# Nanobody mutations at a rhodanese domain-containing protein

The starting design is a 113-residue nanobody that sits on a mostly loop-built surface of its target, a rhodanese domain-containing protein.

Target sequence: MPQTITKGYKALLAEAEAVVETLSVDQAQALLGRDDVVFVDLRDPRELEREGRMPEAFHCPRGMLEFWIDPESPYAKPVFQQDKRFVFFCAGGWRSALAAKAAQEMGLKPVAHMAGGFGAWKKAGAPFDAAEPRDPASKATA

Starting nanobody: DVQLQASGGGSVQAGGSLRLSCVASQNIYSFSSVGWYRQVPGSQRERVALIIKDRPYYAGSVEGRFTISRDNAKNSIYLQMNNLKPEDSAVYYCRAAKRREYWGQGTQVTVSS

Backbone model:
């Protein structure tokens, strides 16, 4: 028999939303250009290539987050060693809610996440850098 | 604190041009976001154009007609508005952001048909 899942994703999201600060797209837009704020894009690289990017957001795929935050990790990133407010987002807000809770538990404070994610950002007409067309030649130059 | 003084509004016929200016009390080089918003009475203030780290972003309704620029030597932000339409009539506010956001007092643009 496959393992029985006893705590589903809806319960995890509810727990995260209960303890993390949630911003609307409008609230997050007001923070654009602030040098005391870091937007953190948790999406997979292909999502950025396909859907575009938030201006000046730091890209940190969700799977690396804890190892990039912790200064004891060999993968630590200087961006997380700053006295700033962090605003996490993903495509729709699920990954970022869970990630904000995890980061908070590590001591990364203040941290918030943006409800509705990059999808809601684009629908609201917020500024973004459009996706570049895929070109096999451009990927060959790595 | 930073003070922003907006000017250059006025009345113009449809198809005309105006240039808005916003003078900052401090050097604007250090602001990572500068731009223009507009508001019609009874509506929310809407983005018209921003410069974020040297890249311009425009609302769809003004793209191709409006050009945002900045002149760090003059501590100024400009909005060149060409081919104006009556629906461009609004109070225009400049905005600059660094550790907090700062707003100008607004300048009225009125476009008559």
């Amino acid at each position: 028999m496959p393992q029985t899942i006893t705590k589903g994703y809806k319960a995890l999201l509810a727990e995260a939303e209960a303890v993390v600060e949630t911003l609307s797209v409008d609230q997050a837009q007001a923070l654009l250009g602030r040098d005391d704020v870091v937007f953190v894009d948790l999406r997979d690289p292909r999502e950025l290539e396909r859907e575009g990017r938030m201006p000046e957001a730091f890209h940190c795929p969700r799977g690396m987050l804890e190892f990039w935050i912790d200064p004891e990790s060999p993968y630590a990133k200087p961006v997380f060693q700053q006295d700033k407010r962090f605003v996490f987002f993903c495509a729709g807000g699920w990954r970022s809610a869970l990630a904000a809770k995890a980061a908070q538990e590590m001591g990364l404070k203040p941290v918030a996440h943006m409800a509705g994610g990059f999808g809601a950002w684009k629908k609201a007409g917020a500024p973004f850098d459009a996706a570049e067309p895929r070109d096999p030649a451009s990927k060959a130059t790595a | 604190d930073v003070q922003l003084q907006a000017s250059g509004g006025g009345s113009v016929q449809a198809g005309g041009s105006l240039r808005l200016s916003c003078v900052a009390s401090q050097n604007i080089y250090s602001f990572s976001s500068v731009g223009w918003y507009r508001q019609v009475p009874g509506s929310q203030r809407e983005r018209v154009a921003l410069i974020i780290k040297d890249r311009p972003y425009y609302a769809g309704s003004v793209e191709g007609r409006f050009t945002i620029s900045r002149d760090n030597a003059k501590n100024s932000i400009y909005l060149q508005m060409n081919n104006l339409k009556p629906e461009d009539s609004a109070v225009y506010y400049c905005r600059a952001a660094k550790r907090r956001e700062y707003w100008g007092q607004g300048t009225q643009v009125t476009v008559s048909s």

Every structure here is predicted, and every binding outcome is inferred from those models, with nothing measured. Numbering is sequential along each chain, not an antibody scheme, and residues belong to the nanobody unless labeled as the target's.

CDR1 and CDR3 meet target A30 to D35, largely through hydrogen bonds. In CDR2, I52 and Y57 lie against target P55 and P127, while R55 forms a salt bridge with target D129. Framework R47 hydrogen-bonds to the backbone of target G125. Each variant is compared with the baseline, the best design so far.

## L50->Y and R99->N

L50 grazes target P127, and the backbone of R99 hydrogen-bonds to target R34. The pair is computed to be strongly unfavorable. No reliable pose emerges, so the contacts cannot show which mutation is responsible.

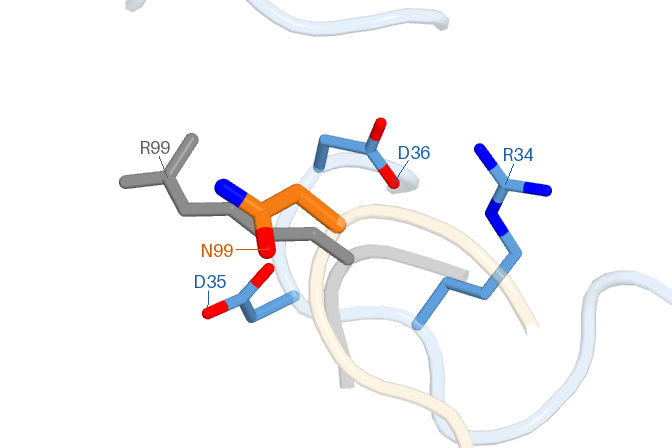
R99->N near target R34, D35 and D36, with the old side chain gray, the new one orange and target residues blue. Throughout, dashed lines are the polar contacts of just the one model drawn; the discussion ignores those that don't recur across predictions.

## S33->Q

S33 in CDR1 lightly touches target L32 and G33. Predicted affinity decreases. Glutamine gains a hydrogen bond to the backbone of target L32, but fitting the longer side chain may cost more than that bond returns.

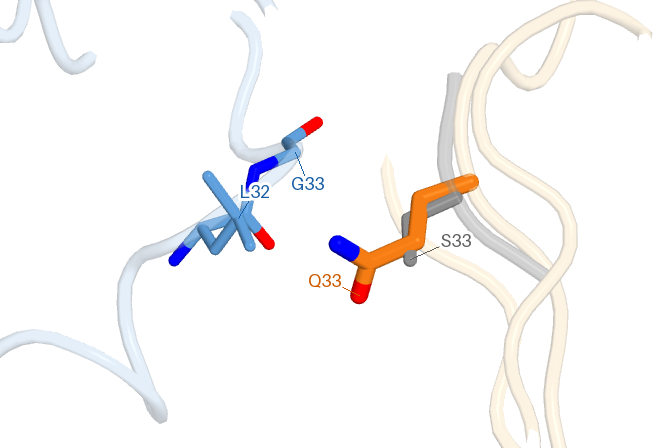
S33->Q beside target L32 and G33.

## I52->V and R99->T

I52 rests against target P55 and P127, while R99 bonds through its backbone to target R34. The variant is predicted to bind much more weakly and cannot be placed with confidence. Valine may lose hydrophobic packing, or branched threonine may strain CDR3.

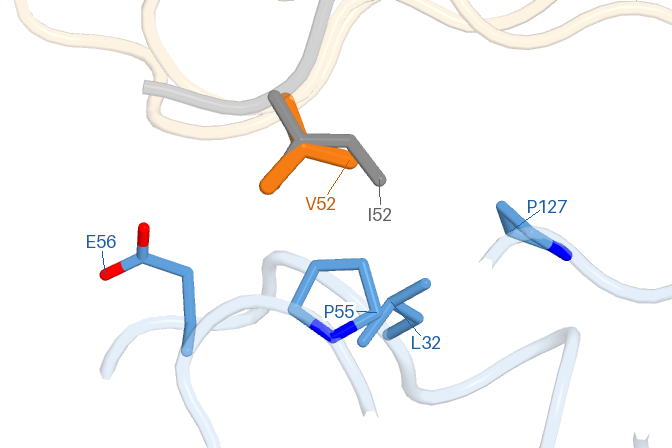
I52->V with target L32, P55, E56 and P127.

## R99->Q

Here R99, with its backbone bond to target R34, changes alone. Predicted affinity is essentially unchanged, and the baseline stays. Glutamine keeps the same bond, suggesting that the arginine side chain adds little.

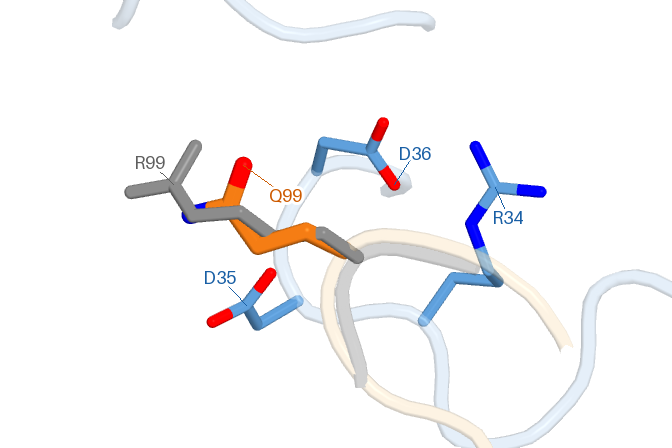
R99->Q near target R34, D35 and D36.

## Y57->L and E101->S

Y57 lies across target P55, P127, F128 and D129 and hydrogen-bonds to the last, while E101 in CDR3 brushes target A30 and R34. Predicted affinity decreases sharply, with no dependable pose. Losing tyrosine's broad ring and hydroxyl is a plausible cause, though neither mutation is isolated.

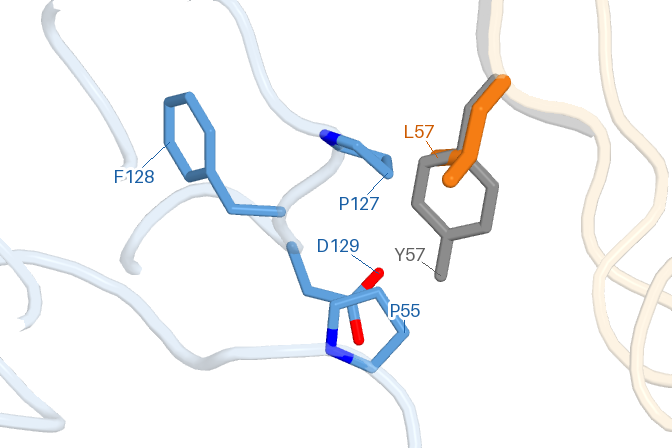
Y57->L laid onto the earlier design's pose, with target P55, P127, F128 and D129.

## S33->P and R55->P

S33 skims target L32 and G33, and R55 pairs with target D129. The result is computed to be highly unfavorable, and the binding geometry becomes uncertain. Proline cannot supply the salt bridge, and either proline could distort its loop.

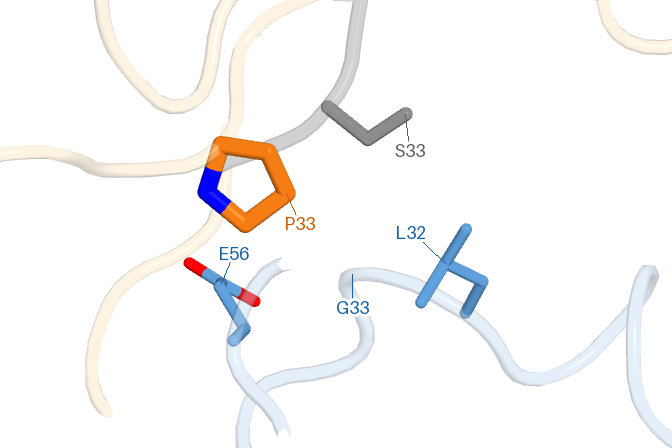
S33->P with target L32, G33 and E56.

## S32->K and R99->S

S32 in CDR1 hydrogen-bonds to the backbone of target G33, and R99 has its backbone bond to target R34. This variant is predicted to bind more tightly and becomes the baseline. K32 now lies against target G33, while S99 preserves the bond. Lysine's long side chain may offer more contact surface, although this comparison cannot divide the credit.

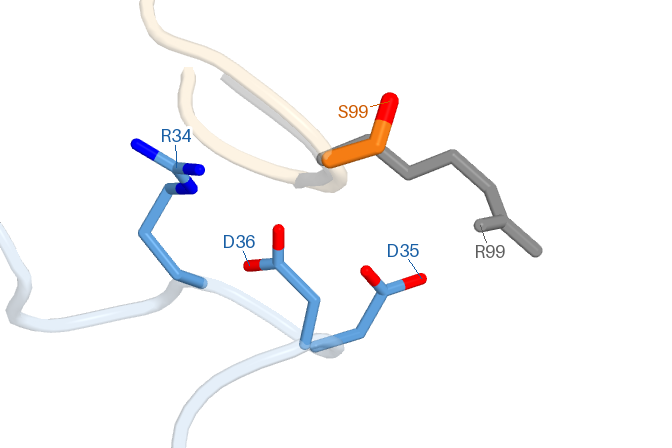
R99->S near target R34, D35 and D36.

## Y57->S and R100->P

Y57 covers the patch around target P127 and bonds to target D129, whereas R100 in CDR3 only grazes target R34. Predicted affinity decreases greatly, and no trustworthy pose remains. Serine may be too small to replace the ring, or proline may reshape CDR3.

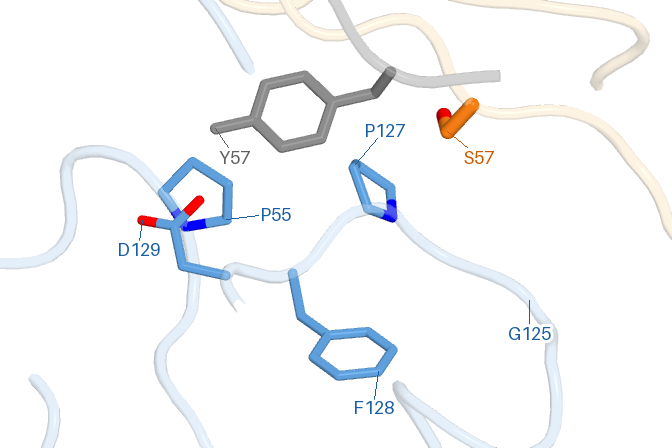
Y57->S with target P55, G125, P127, F128 and D129.

## R100->P

R100, in marginal contact with target R34, now changes alone. The mutation is computed to be about neutral and is not kept. Proline's contact is equally marginal. S99 trades its bond to target R34 for one to target D36, K98 settles against target D35, and K53 loses a salt bridge to target E56. This tolerance points to Y57->S as the main liability in the previous variant.

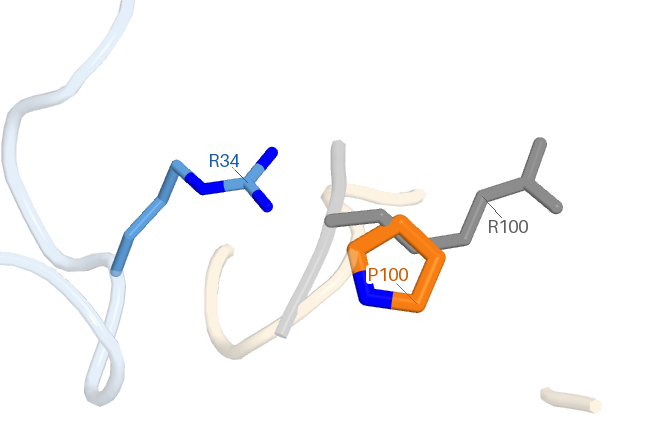
R100->P beside target R34.

## S99->P

S99 reaches target R34 through a backbone hydrogen bond. With proline, the nanobody is predicted to bind far more weakly. The bond survives in the model, so the contacts do not explain the loss. Proline's restricted backbone or missing amide hydrogen may suit this position poorly.

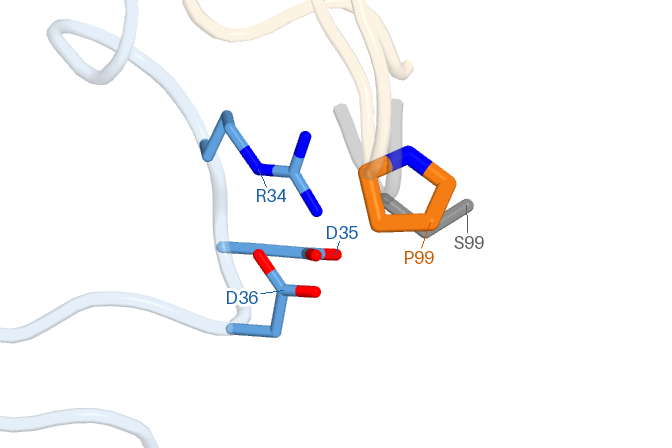
S99->P near target R34, D35 and D36.

## S33->A

S33 makes only glancing contact with target L32 and G33. Predicted affinity increases, and A33 joins the baseline. The contacts remain just as light and give no clear explanation. Given the glutamine result, a small nonpolar group may fit best, since it has no polar atoms to strip of water.

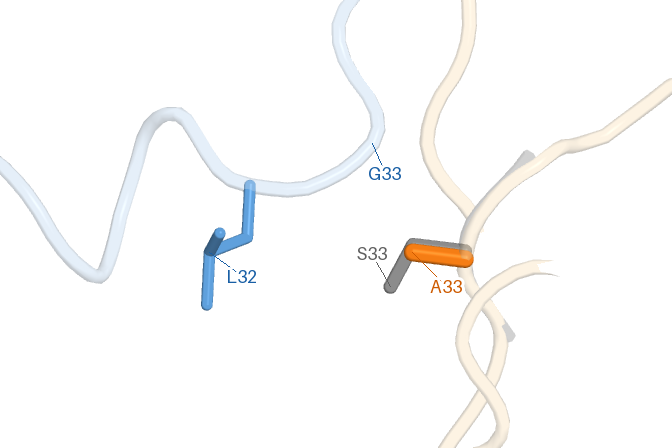
S33->A beside target L32 and G33.

## S99->R

This reversion replaces S99, whose backbone bonds to target R34. Predicted affinity holds about level, and serine stays. Arginine makes the same bond, which suggests that S32->K supplies most of the gain in the earlier pair.

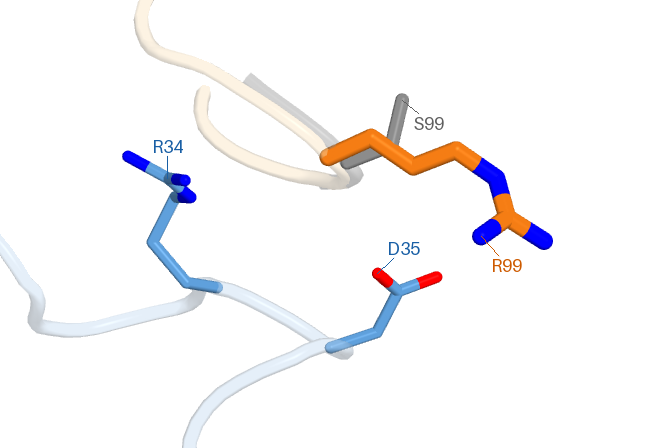
S99->R near target R34 and D35.

## E101->D

In this baseline, E101 just reaches target A30. The mutation is computed to be favorable and is carried forward. D101 forms a salt bridge with target R34, probably because the shorter side chain positions the same charge better. Elsewhere, L50 meets target L32 and the S99 backbone bonds to target D35, while I52 leaves target P127.

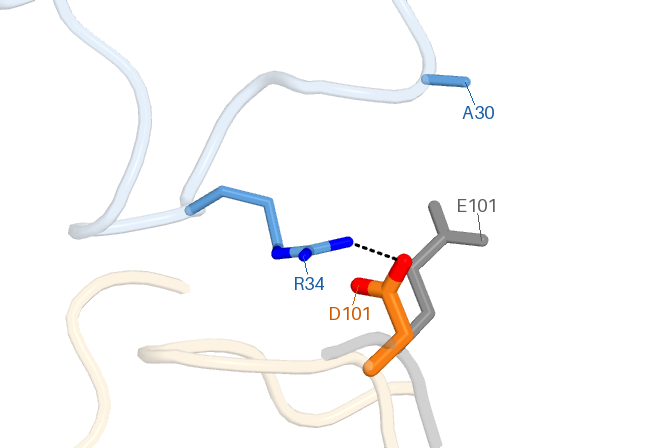
E101->D with target A30 and R34.

## I52->A and R95->Y

I52 now sits against target L32 and P55, and R95 in CDR3 hydrogen-bonds to the backbone of target A30 and L32. Predicted affinity decreases steeply, leaving no credible pose. Alanine offers less hydrophobic surface and tyrosine cannot mimic arginine's spread of donors, so either could contribute.

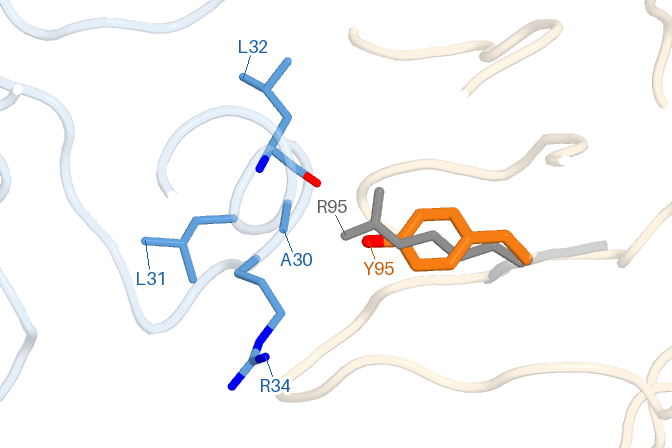
R95->Y laid onto the earlier design's pose, with target A30, L31, L32 and R34.

## R95->Q and D101->W

R95 holds the backbone of target A30 and L32, while D101 pairs with target R34. The combination is computed to be very unfavorable. Q95 finds no lasting contact, and W101 leans on target A30. R55 gains packing against target D129, but L50 loses target L32. The added packing probably cannot repay the lost hydrogen bonds and salt bridge.

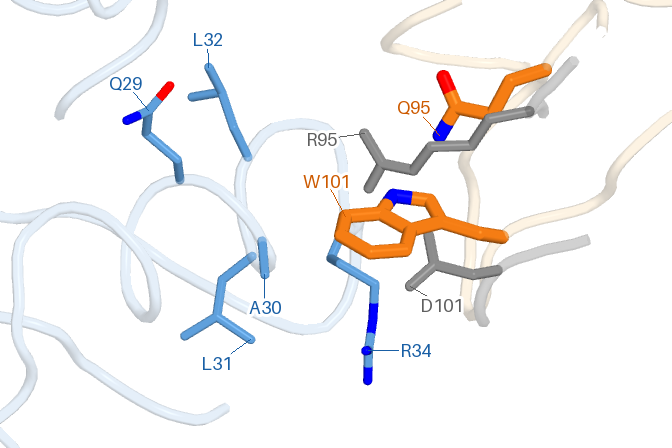
D101->W and R95->Q with target Q29, A30, L31, L32 and R34.

## A33->S and S99->R

A33 rests on target G33, and the S99 backbone bonds to target R34 and D35. The double reversion is predicted to bind more weakly. Both positions keep their contacts, though L50 parts from target L32. Since S99->R alone is about neutral in an earlier baseline, the restored hydroxyl at 33 is the likelier cause.

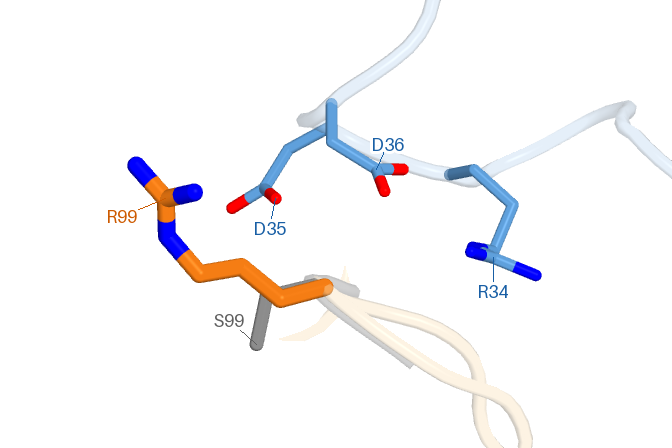
S99->R near target R34, D35 and D36.

## K53->R and Y57->E

K53 in CDR2 lies against target E56, while Y57 covers target P55, P127 and D129 and bonds to that aspartate. Predicted affinity decreases. R53 gains a salt bridge with target E56, but E57 packs only against target P127 and brings negative charge close to target D129. L50 and I52 also lose target L32 and P55, respectively. Repulsion and lost packing likely outweigh the new bridge.

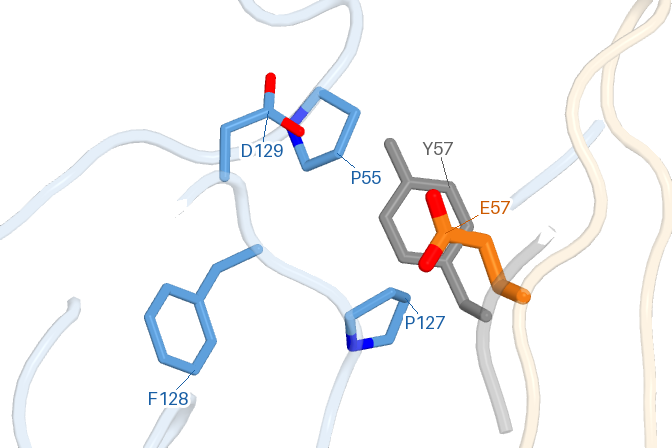
Y57->E with target P55, P127, F128 and D129.

## Final design: S32->K, S33->A, R99->S and E101->D

The best design overall carries these four mutations. It has a confidently modeled interface and is predicted to bind much more tightly than the start.

Final sequence: DVQLQASGGGSVQAGGSLRLSCVASQNIYSFKAVGWYRQVPGSQRERVALIIKDRPYYAGSVEGRFTISRDNAKNSIYLQMNNLKPEDSAVYYCRAAKSRDYWGQGTQVTVSS

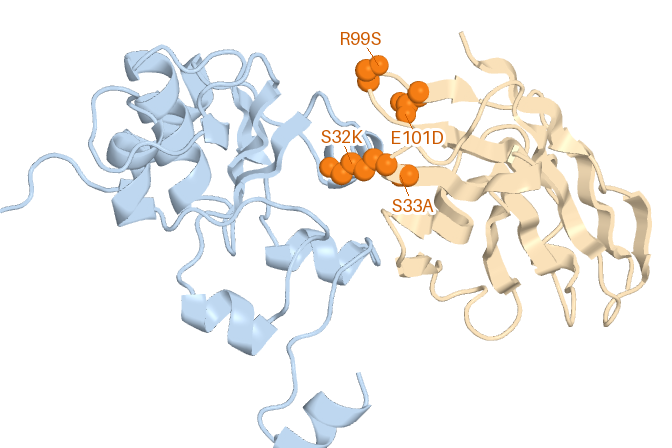
The final complex, with the target pale blue, the nanobody pale orange and side chains that differ from the start as orange spheres.

## What the predictions favor

Around target P55, P127 and D129, the predictions favor an aromatic hydrogen-bond donor at nanobody position 57, hydrophobic bulk at 52 and positive charge at 55. Along target A30 to D35, they favor arginine at 95 to bond with the backbone and a short acid at 101 to pair with target R34. Support for 52, 55, 57 and 95 comes from contacts and paired mutations, so their individual weights remain uncertain.

In CDR1, the models prefer a small nonpolar residue at 33 and probably lysine at 32. Position 99 works through its backbone and accepts serine, glutamine or arginine. The predictions argue against proline at 99, glutamine at 33, a small or acidic residue at 57, and giving up the polar contacts of 95 and 101 together.